The target is a DUF2857 family protein from Vibrio parahaemolyticus: MQEAERLKKEVCFAVYSRFAQMASSGEEKVLKGAGMSDFLITRLAHMSLKEMNTQSLRRVSAIDMDGVIETLFSEVFEMPDEWREFLTHGATNKMMKHYFGARPADCQYCRGELNISVSFRGRAIGHKKHSEVCESLHKVLKDVDDFRTLSSDVLLAIAKEHQVSLGALWNQFEKWERVNEQEKNPA

Our starting design is a 64-residue minibinder with three helices: SKEKYKEGLKLAKELLEKAREKGDEEGILTAVKALLLILIANKDNERIIDFAKNFLKVSIKEEE

Computed backbone of the complex, before any changes:
């Protein structure tokens, strides 16, 4: 048990030591390419052994060896808060791509991490809620030519207020768009 | 040498897989440390960064 914790600390220390060496020995371009800020690179370049040890100890309890191993074989992804909110309230892959540029595989992974089940059932606005929801949708569309320009915060607020999925709201917009297109261009 | 690097990586990955099958946490960590040290010794920076991304992202967050 304590041997495992010591080994975890040693792994963390080796990572910090290597990054400090890279930051101070002219390999900073590699760190920038990985997404590190100039502030962090400068801090790494000046880390003392005491600071490295302190940071390594802080990370021991947070290290997940299964996650580290998976990182060697897959890209690392940190879920943004706005992705969490959208997926939790039933956003579809189409919506996630539109608002966030998300790939379907990333959405699938995130849904698994969030244990999402309820939001996938709401493909349509329920009959009881339809009138109230549509009133809210009309209000936000009042000054908007294309529903796709509505902010994510506006849609999320409506979904939360009426307890309907974001997917159901999006489907309603698409239905209205199809009807409007048919009225402009009658067959 | 490149041949020694490839052999070292293969051996470290094999030790890791065997330790995982046994549920040997200390063996897993020993193999992971060995793998990291091999990457460092051979200056495989891209794999080192992939290995460490989670640690640095959390650290960046706390510094702000």
């Amino acid at each position: 048990m304590q041997e495992a914790e010591r080994l975890k600390k040693e792994v963390c220390f080796a990572v910090y030591s290597r990054f400090a060496q890279m930051a101070s020995s002219g390999e900073e371009k590699v760190l920038k390419g990985a997404g590190m800020s100039d502030f962090l690179i400068t801090r790494l370049a000046h880390m003392s052994l005491k600071e490295m040890n302190t940071q390594s100890l802080r990370r021991v309890s947070a290290i997940d060896m299964d996650g580290v191993i998976e990182t060697l074989f897959s890209e690392v992804f940190e879920m943004p808060d706005e992705w969490r909110e959208f997926l939790t309230h039933g956003a579809t892959n189409k919506m996630m791509k539109h608002y966030f540029g998300a790939r379907p595989a990333d959405c699938q992974y995130c849904r698994g991490e969030l244990n999402i089940s309820v939001s996938f059932r709401g493909r349509a606005i329920g009959h009881k809620k339809h009138s109230e929801v549509c009133e809210s949708l009309h209000k936000v569309l009042k000054d908007v030519d294309d529903f796709r320009t509505l902010s994510s915060d506006v849609l999320l607020a409506i979904a939360k207020e009426h307890q309907v999925s974001l997917g159901a709201l999006w489907n309603q917009f698409e239905k209205w768009e199809r009807v409007n297109e048919q009225e402009k261009n009658p067959a | 040498s490149k041949e020694k690097y490839k052999e070292g990586l293969k051996l470290a990955k094999e030790l890791l897989e065997k330790a995982r099958e046994k549920g040997d946490e200390e063996g897993i960590l020993t193999a992971v440390k060995a793998l990291l040290l091999i990457l460092i010794a051979n200056k495989d920076n891209e794999r080192i960064i992939d290995f460490a991304k989670n640690f640095l992202k959390v650290s960046i967050k706390e510094e702000e």

The site is mostly helical. The target offers nonpolar side chains such as V11, V15, F19, V68 and L72, among charged ones such as K8, E10, R18 and R59. The binder meets them mainly with its second and third helices, followed by a loop at its tail. All the structures and binding outcomes we discuss are computed predictions, not measurements.

Each step makes substitutions in the binder and is compared with the best version so far, the working design.

## Step 1: L56Q

We begin in helix 3, replacing L56, which only grazes target Y16, with glutamine. The variant ranks worse. It has no reliable placement on the target, so we can only guess that this position prefers a nonpolar side chain.

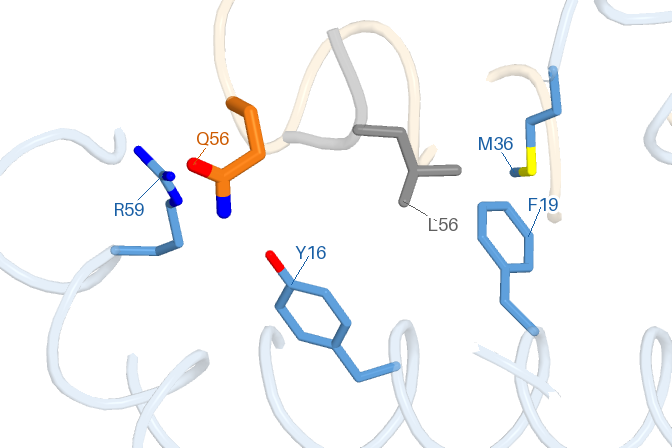
L56Q overlaid on the earlier pose near target Y16, F19, M36 and R59, with the old side chain gray, the new one orange and target residues blue. Each close-up shows one of several predicted models, with close polar atoms joined by dashes; some don't hold up in repeat predictions, and the text doesn't count them.

## Step 2: I40V

In helix 2, I40 rests against target R18. When we shorten it to valine, predicted affinity is lower. The pose becomes uncertain, but the missing carbon may be needed to reach the arginine.

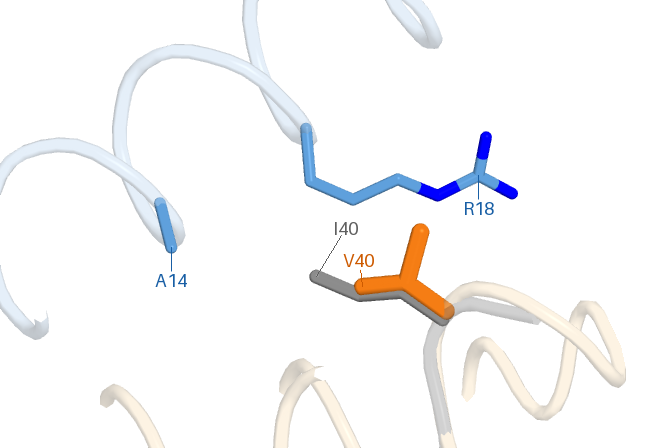
I40V overlaid on the earlier pose, with target A14 and R18.

## Step 3: N54D

N54, in helix 3, lightly brushes target G67 and T71, and we make it an aspartate. The predicted effect is negative. No dependable pose emerges, though an acid might be unwelcome near target E75.

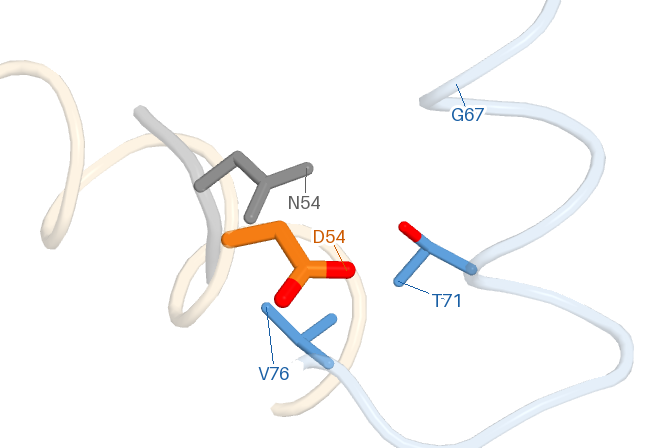
N54D overlaid on the earlier pose, with target G67, T71 and V76.

## Step 4: N54K

Now the same asparagine, just within reach of target G67 and T71, becomes lysine. This version is expected to be a stronger binder, and it becomes the working design. K54 lies against target T71. Given the aspartate result, greater reach or positive charge probably suits this spot.

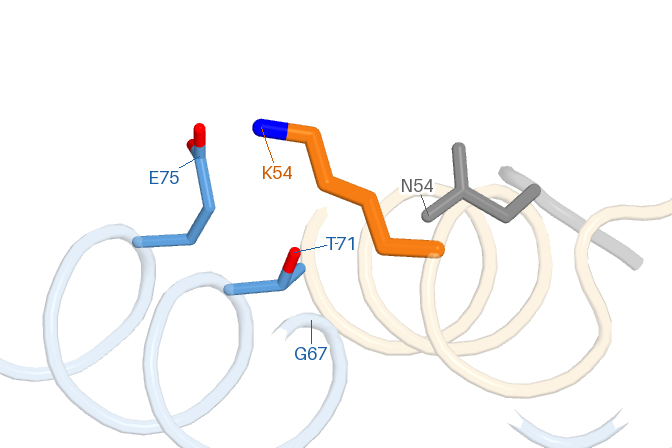
N54K beside target G67, T71 and E75, with the old binder overlaid on the new pose.

## Step 5: E63L

In the tail, E63 touches target L40 and forms a salt bridge with target R59. With leucine there, the modelled interface improves greatly, and we keep the substitution. L63 settles against target F19. Covering that aromatic ring is plausibly worth more than a salt bridge that competes with water.

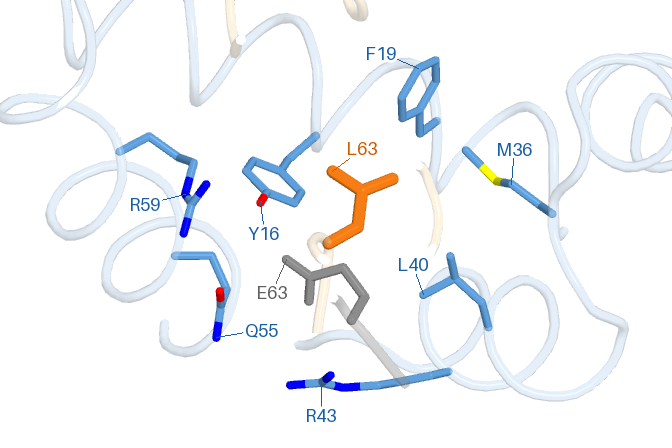
E63L among target residues including F19, L40 and R59.

## Step 6: E17R, L35I, R47K, A52G

Binder E17 grazes target R103, and L35 contacts target L72 and E75. In helix 3, R47 has a salt bridge and a hydrogen bond with target E75, while A52 sits against target F19. With all four replaced, the design ranks far worse.

R17 finds no steady partner, I35 keeps only target L72, K47 loses the arginine's bonds, and G52 hardly reaches the target. Glycine may also loosen the helix, but we cannot single out a cause.

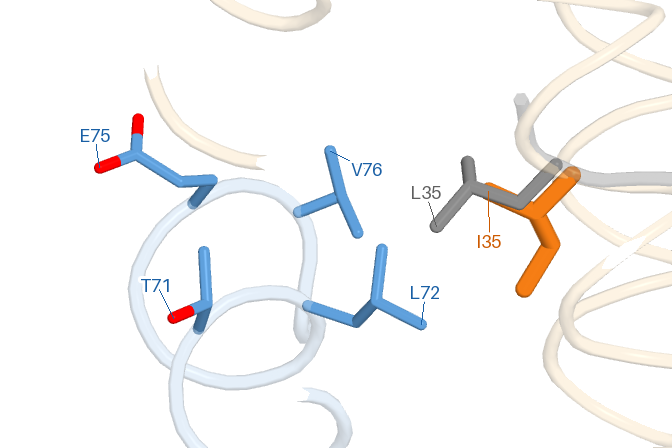
L35I with target T71, L72, E75 and V76.

## Step 7: A52L

Next we change A52 alone, enlarging the side chain that faces target F19 to leucine. Predicted affinity is far lower. There is no trustworthy pose to inspect, but a likely reading is that the gap fits a methyl group and little more.

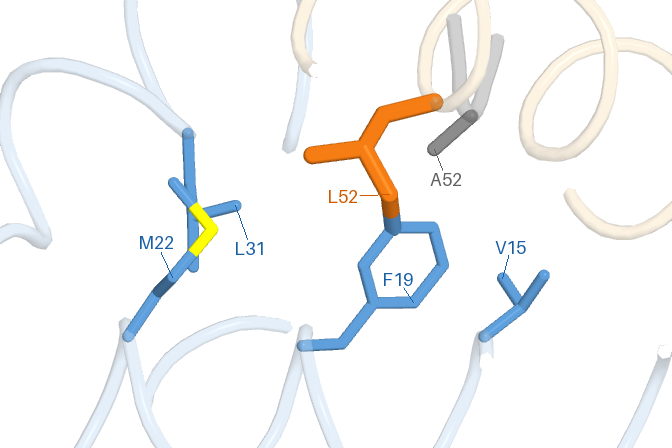
A52L with target V15, F19, M22 and L31.

## Step 8: F55L

F55, in helix 3, nestles among target V11, C12, I63 and V68. The leucine variant is expected to be a much weaker binder. L55 retains target V11 and V68 and gains a backbone hydrogen bond to target D64, but loses the other two packing partners. The full ring seems necessary to fill this pocket.

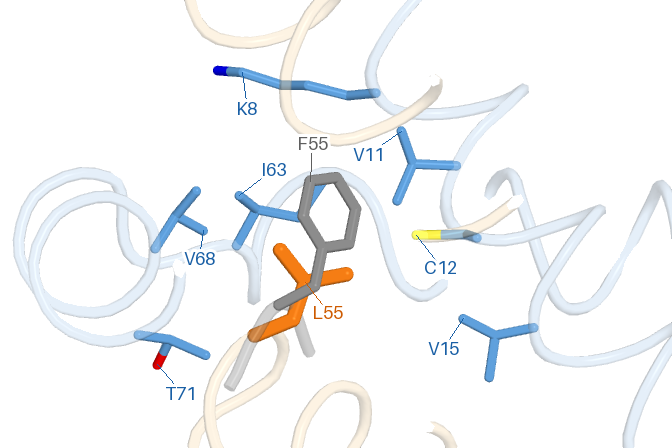
F55L with target residues including V11, C12, I63 and V68.

## Step 9: E26V, R47S, K53I, I60F

Going in, E26 touches target E3, R47 pairs with target E75, K53 skims target A34, and I60 leans on target M36. Together, the substitutions have a negative predicted effect.

V26 adds target A4, and F60 spreads over target A34, G35, M36 and L40. Neither S47 nor I53 holds a contact, so the lost salt bridge at position 47 may outweigh the added packing.

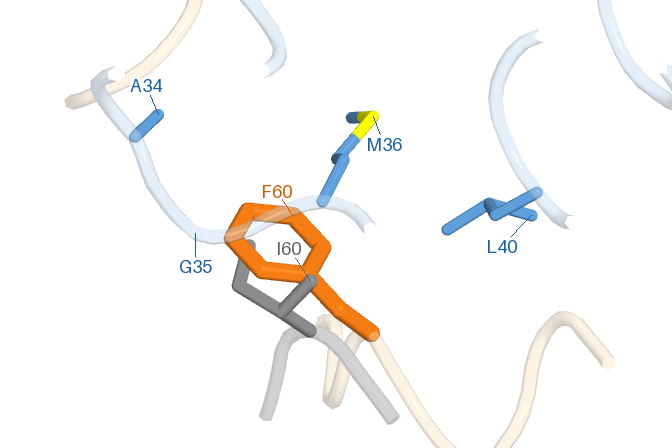
I60F with target A34, G35, M36 and L40.

## Step 10: L16F, E17R, L56M, I60F

In helix 1, L16 contacts target L72 and F73, and E17 brushes target R103. Further along, L56 now meets target C12 and R59, and I60 meets target M36. This combination ranks better, and all four substitutions join the working design.

F16 lies against target I69 and F73, while R17 has no lasting contact. M56 adds target V15 and Y16, and F60 adds target F19 and A34. Broader nonpolar packing is the likely reason, though the credit belongs to the group: E17R and I60F have each appeared in a combination that ranks worse.

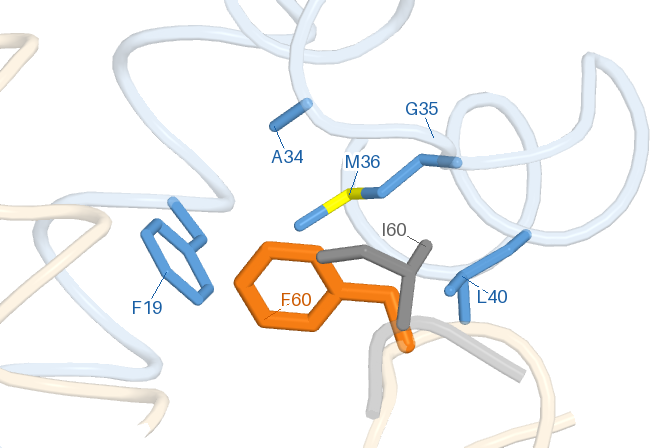
I60F with target F19, A34, G35, M36 and L40.

## Step 11: K54N

By now K54 touches target T71 and L72 and forms a salt bridge with target E75. We return it to asparagine, and the modelled interface deteriorates. N54 keeps only target T71. This fits both earlier substitutions here: a long, positive side chain appears to suit the neighboring glutamate.

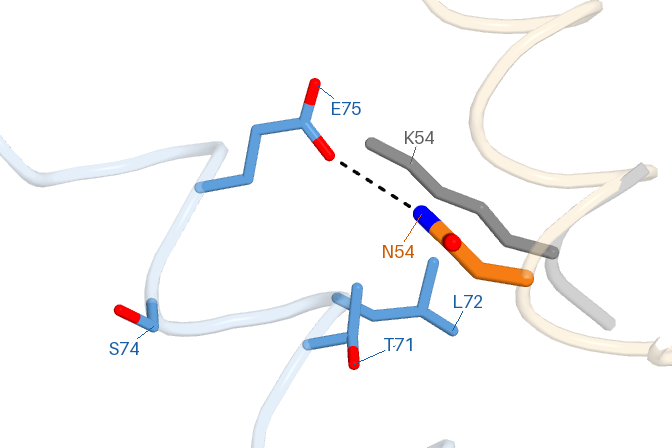
K54N with target T71, L72, S74 and E75.

## Step 12: K10R, F16L, I48V, I49V

Binder K10 contacts target E78 and pairs with target D81, and F16 covers target I69 and F73. In helix 3, I48 meets target R18, and I49 meets target V30 and A34. After the four substitutions, predicted affinity is lower.

R10 loses steady contact, and L16 merely grazes target V76. V48 keeps its partner, while V49 touches target F19 and V30. The helix 1 losses are plausible causes, though neither is isolated.

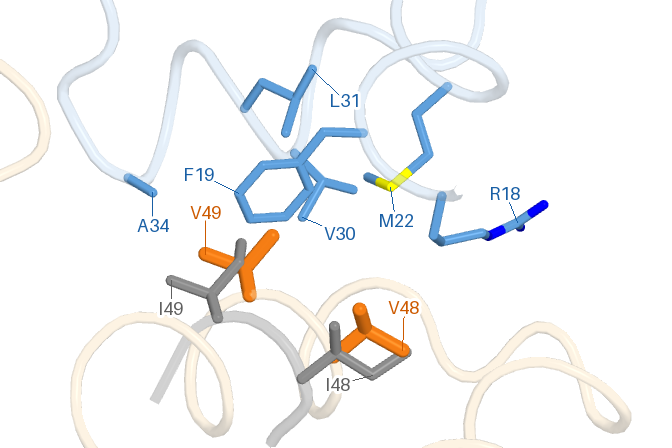
I49V and I48V with target residues including R18, F19, V30 and A34.

## Step 13: E26V, R47K, I48V, D50K

Here E26 rests on target E3 and A4, and I48 on target R18. Binder R47 now only skims target E75 and F77, and D50 sits close to that same glutamate. The new variant ranks worse.

V26 keeps both partners, K47 has no steady one, and V48 makes only faint contact. K50 removes a meeting of like charges, but looser packing at position 48 may outweigh any benefit.

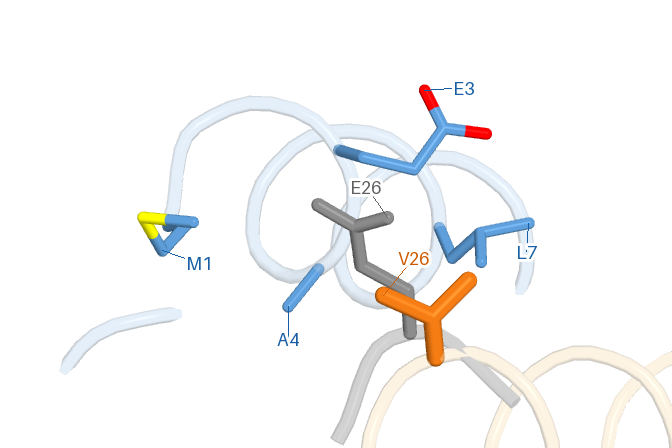
E26V with target M1, E3, A4 and L7.

## Step 14: E26H, A31M, F55I, L63F

Binder E26 contacts target E3 and A4, A31 grazes target F73, F55 fills its pocket, and L63 now touches target L40. The predicted effect of replacing them is strongly negative.

H26 hydrogen-bonds to target E3, M31 has no regular partner, and F63 moves to target F39 and R43. I55 loses target K8, V11 and C12, shifting toward target G67 and T71. Step 8 makes the missing ring our leading suspect, although the other substitutions may contribute.

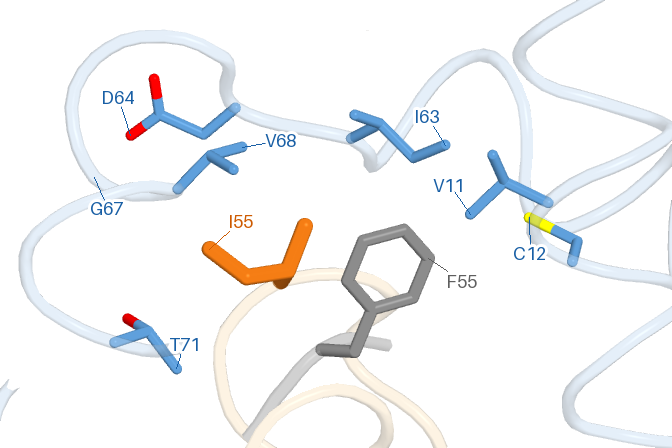
F55I with target residues including V11, C12, I63, V68 and T71.

## Step 15: K6E, T30N, A31L, K43Q

K6, in helix 1, forms a salt bridge with target E113. Binder T30, A31 and K43 lightly touch target L7, F73 and R18, respectively. With these four changed, we expect a weaker binder.

N30 packs against target L7, L31 and Q43 remain marginal, and E6 has no steady contact. Reversing the charge at position 6 removes its salt bridge, which may explain part of the loss.

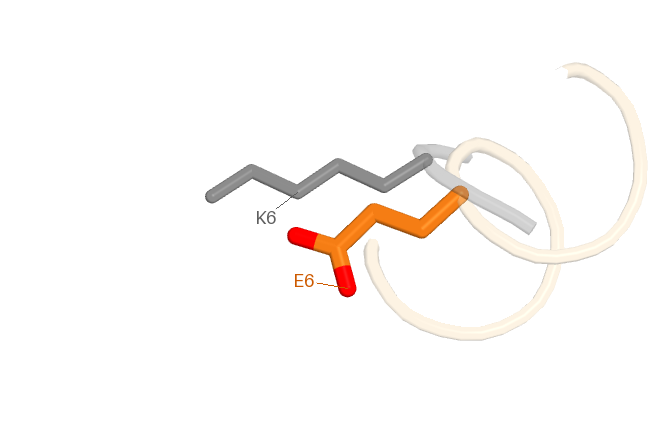
K6E with the old binder overlaid on the new pose, and no target residue near enough to draw.

## What this target wants

The best design comes from step 10 and ranks far better than the start. It carries L16F, E17R, N54K, L56M, I60F and E63L, and its interface is predicted with confidence.

Here is its sequence: SKEKYKEGLKLAKELFRKAREKGDEEGILTAVKALLLILIANKDNERIIDFAKKFMKVSFKELE

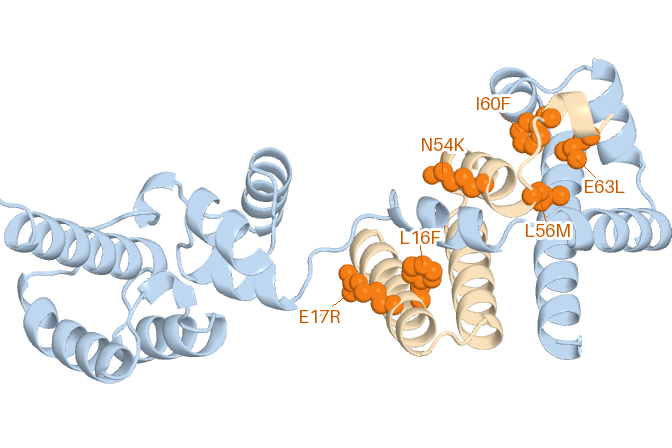
The final complex, with the target pale blue, the binder pale orange and side chains that differ from the start as orange spheres.

The predictions favor a broad, closely fitted nonpolar face. Binder L29, V32, L35, L36 and F51 cover the surface around target L7, V11, V15 and L72. The clearest preferences are an aromatic ring at binder position 55, a small alanine at 52 against target F19, and leucine over glutamate at 63. Isoleucine is preferred to valine at 40, and binder F16, M56 and F60 extend the packing, with support only as part of a group.

Around that face, the predictions favor lysine at binder position 54, near target E75, and more tentatively at 6 and 10, opposite target E113 and D81. They argue against shrinking position 55, crowding 52, or placing aspartate at 54 or glutamine at 56.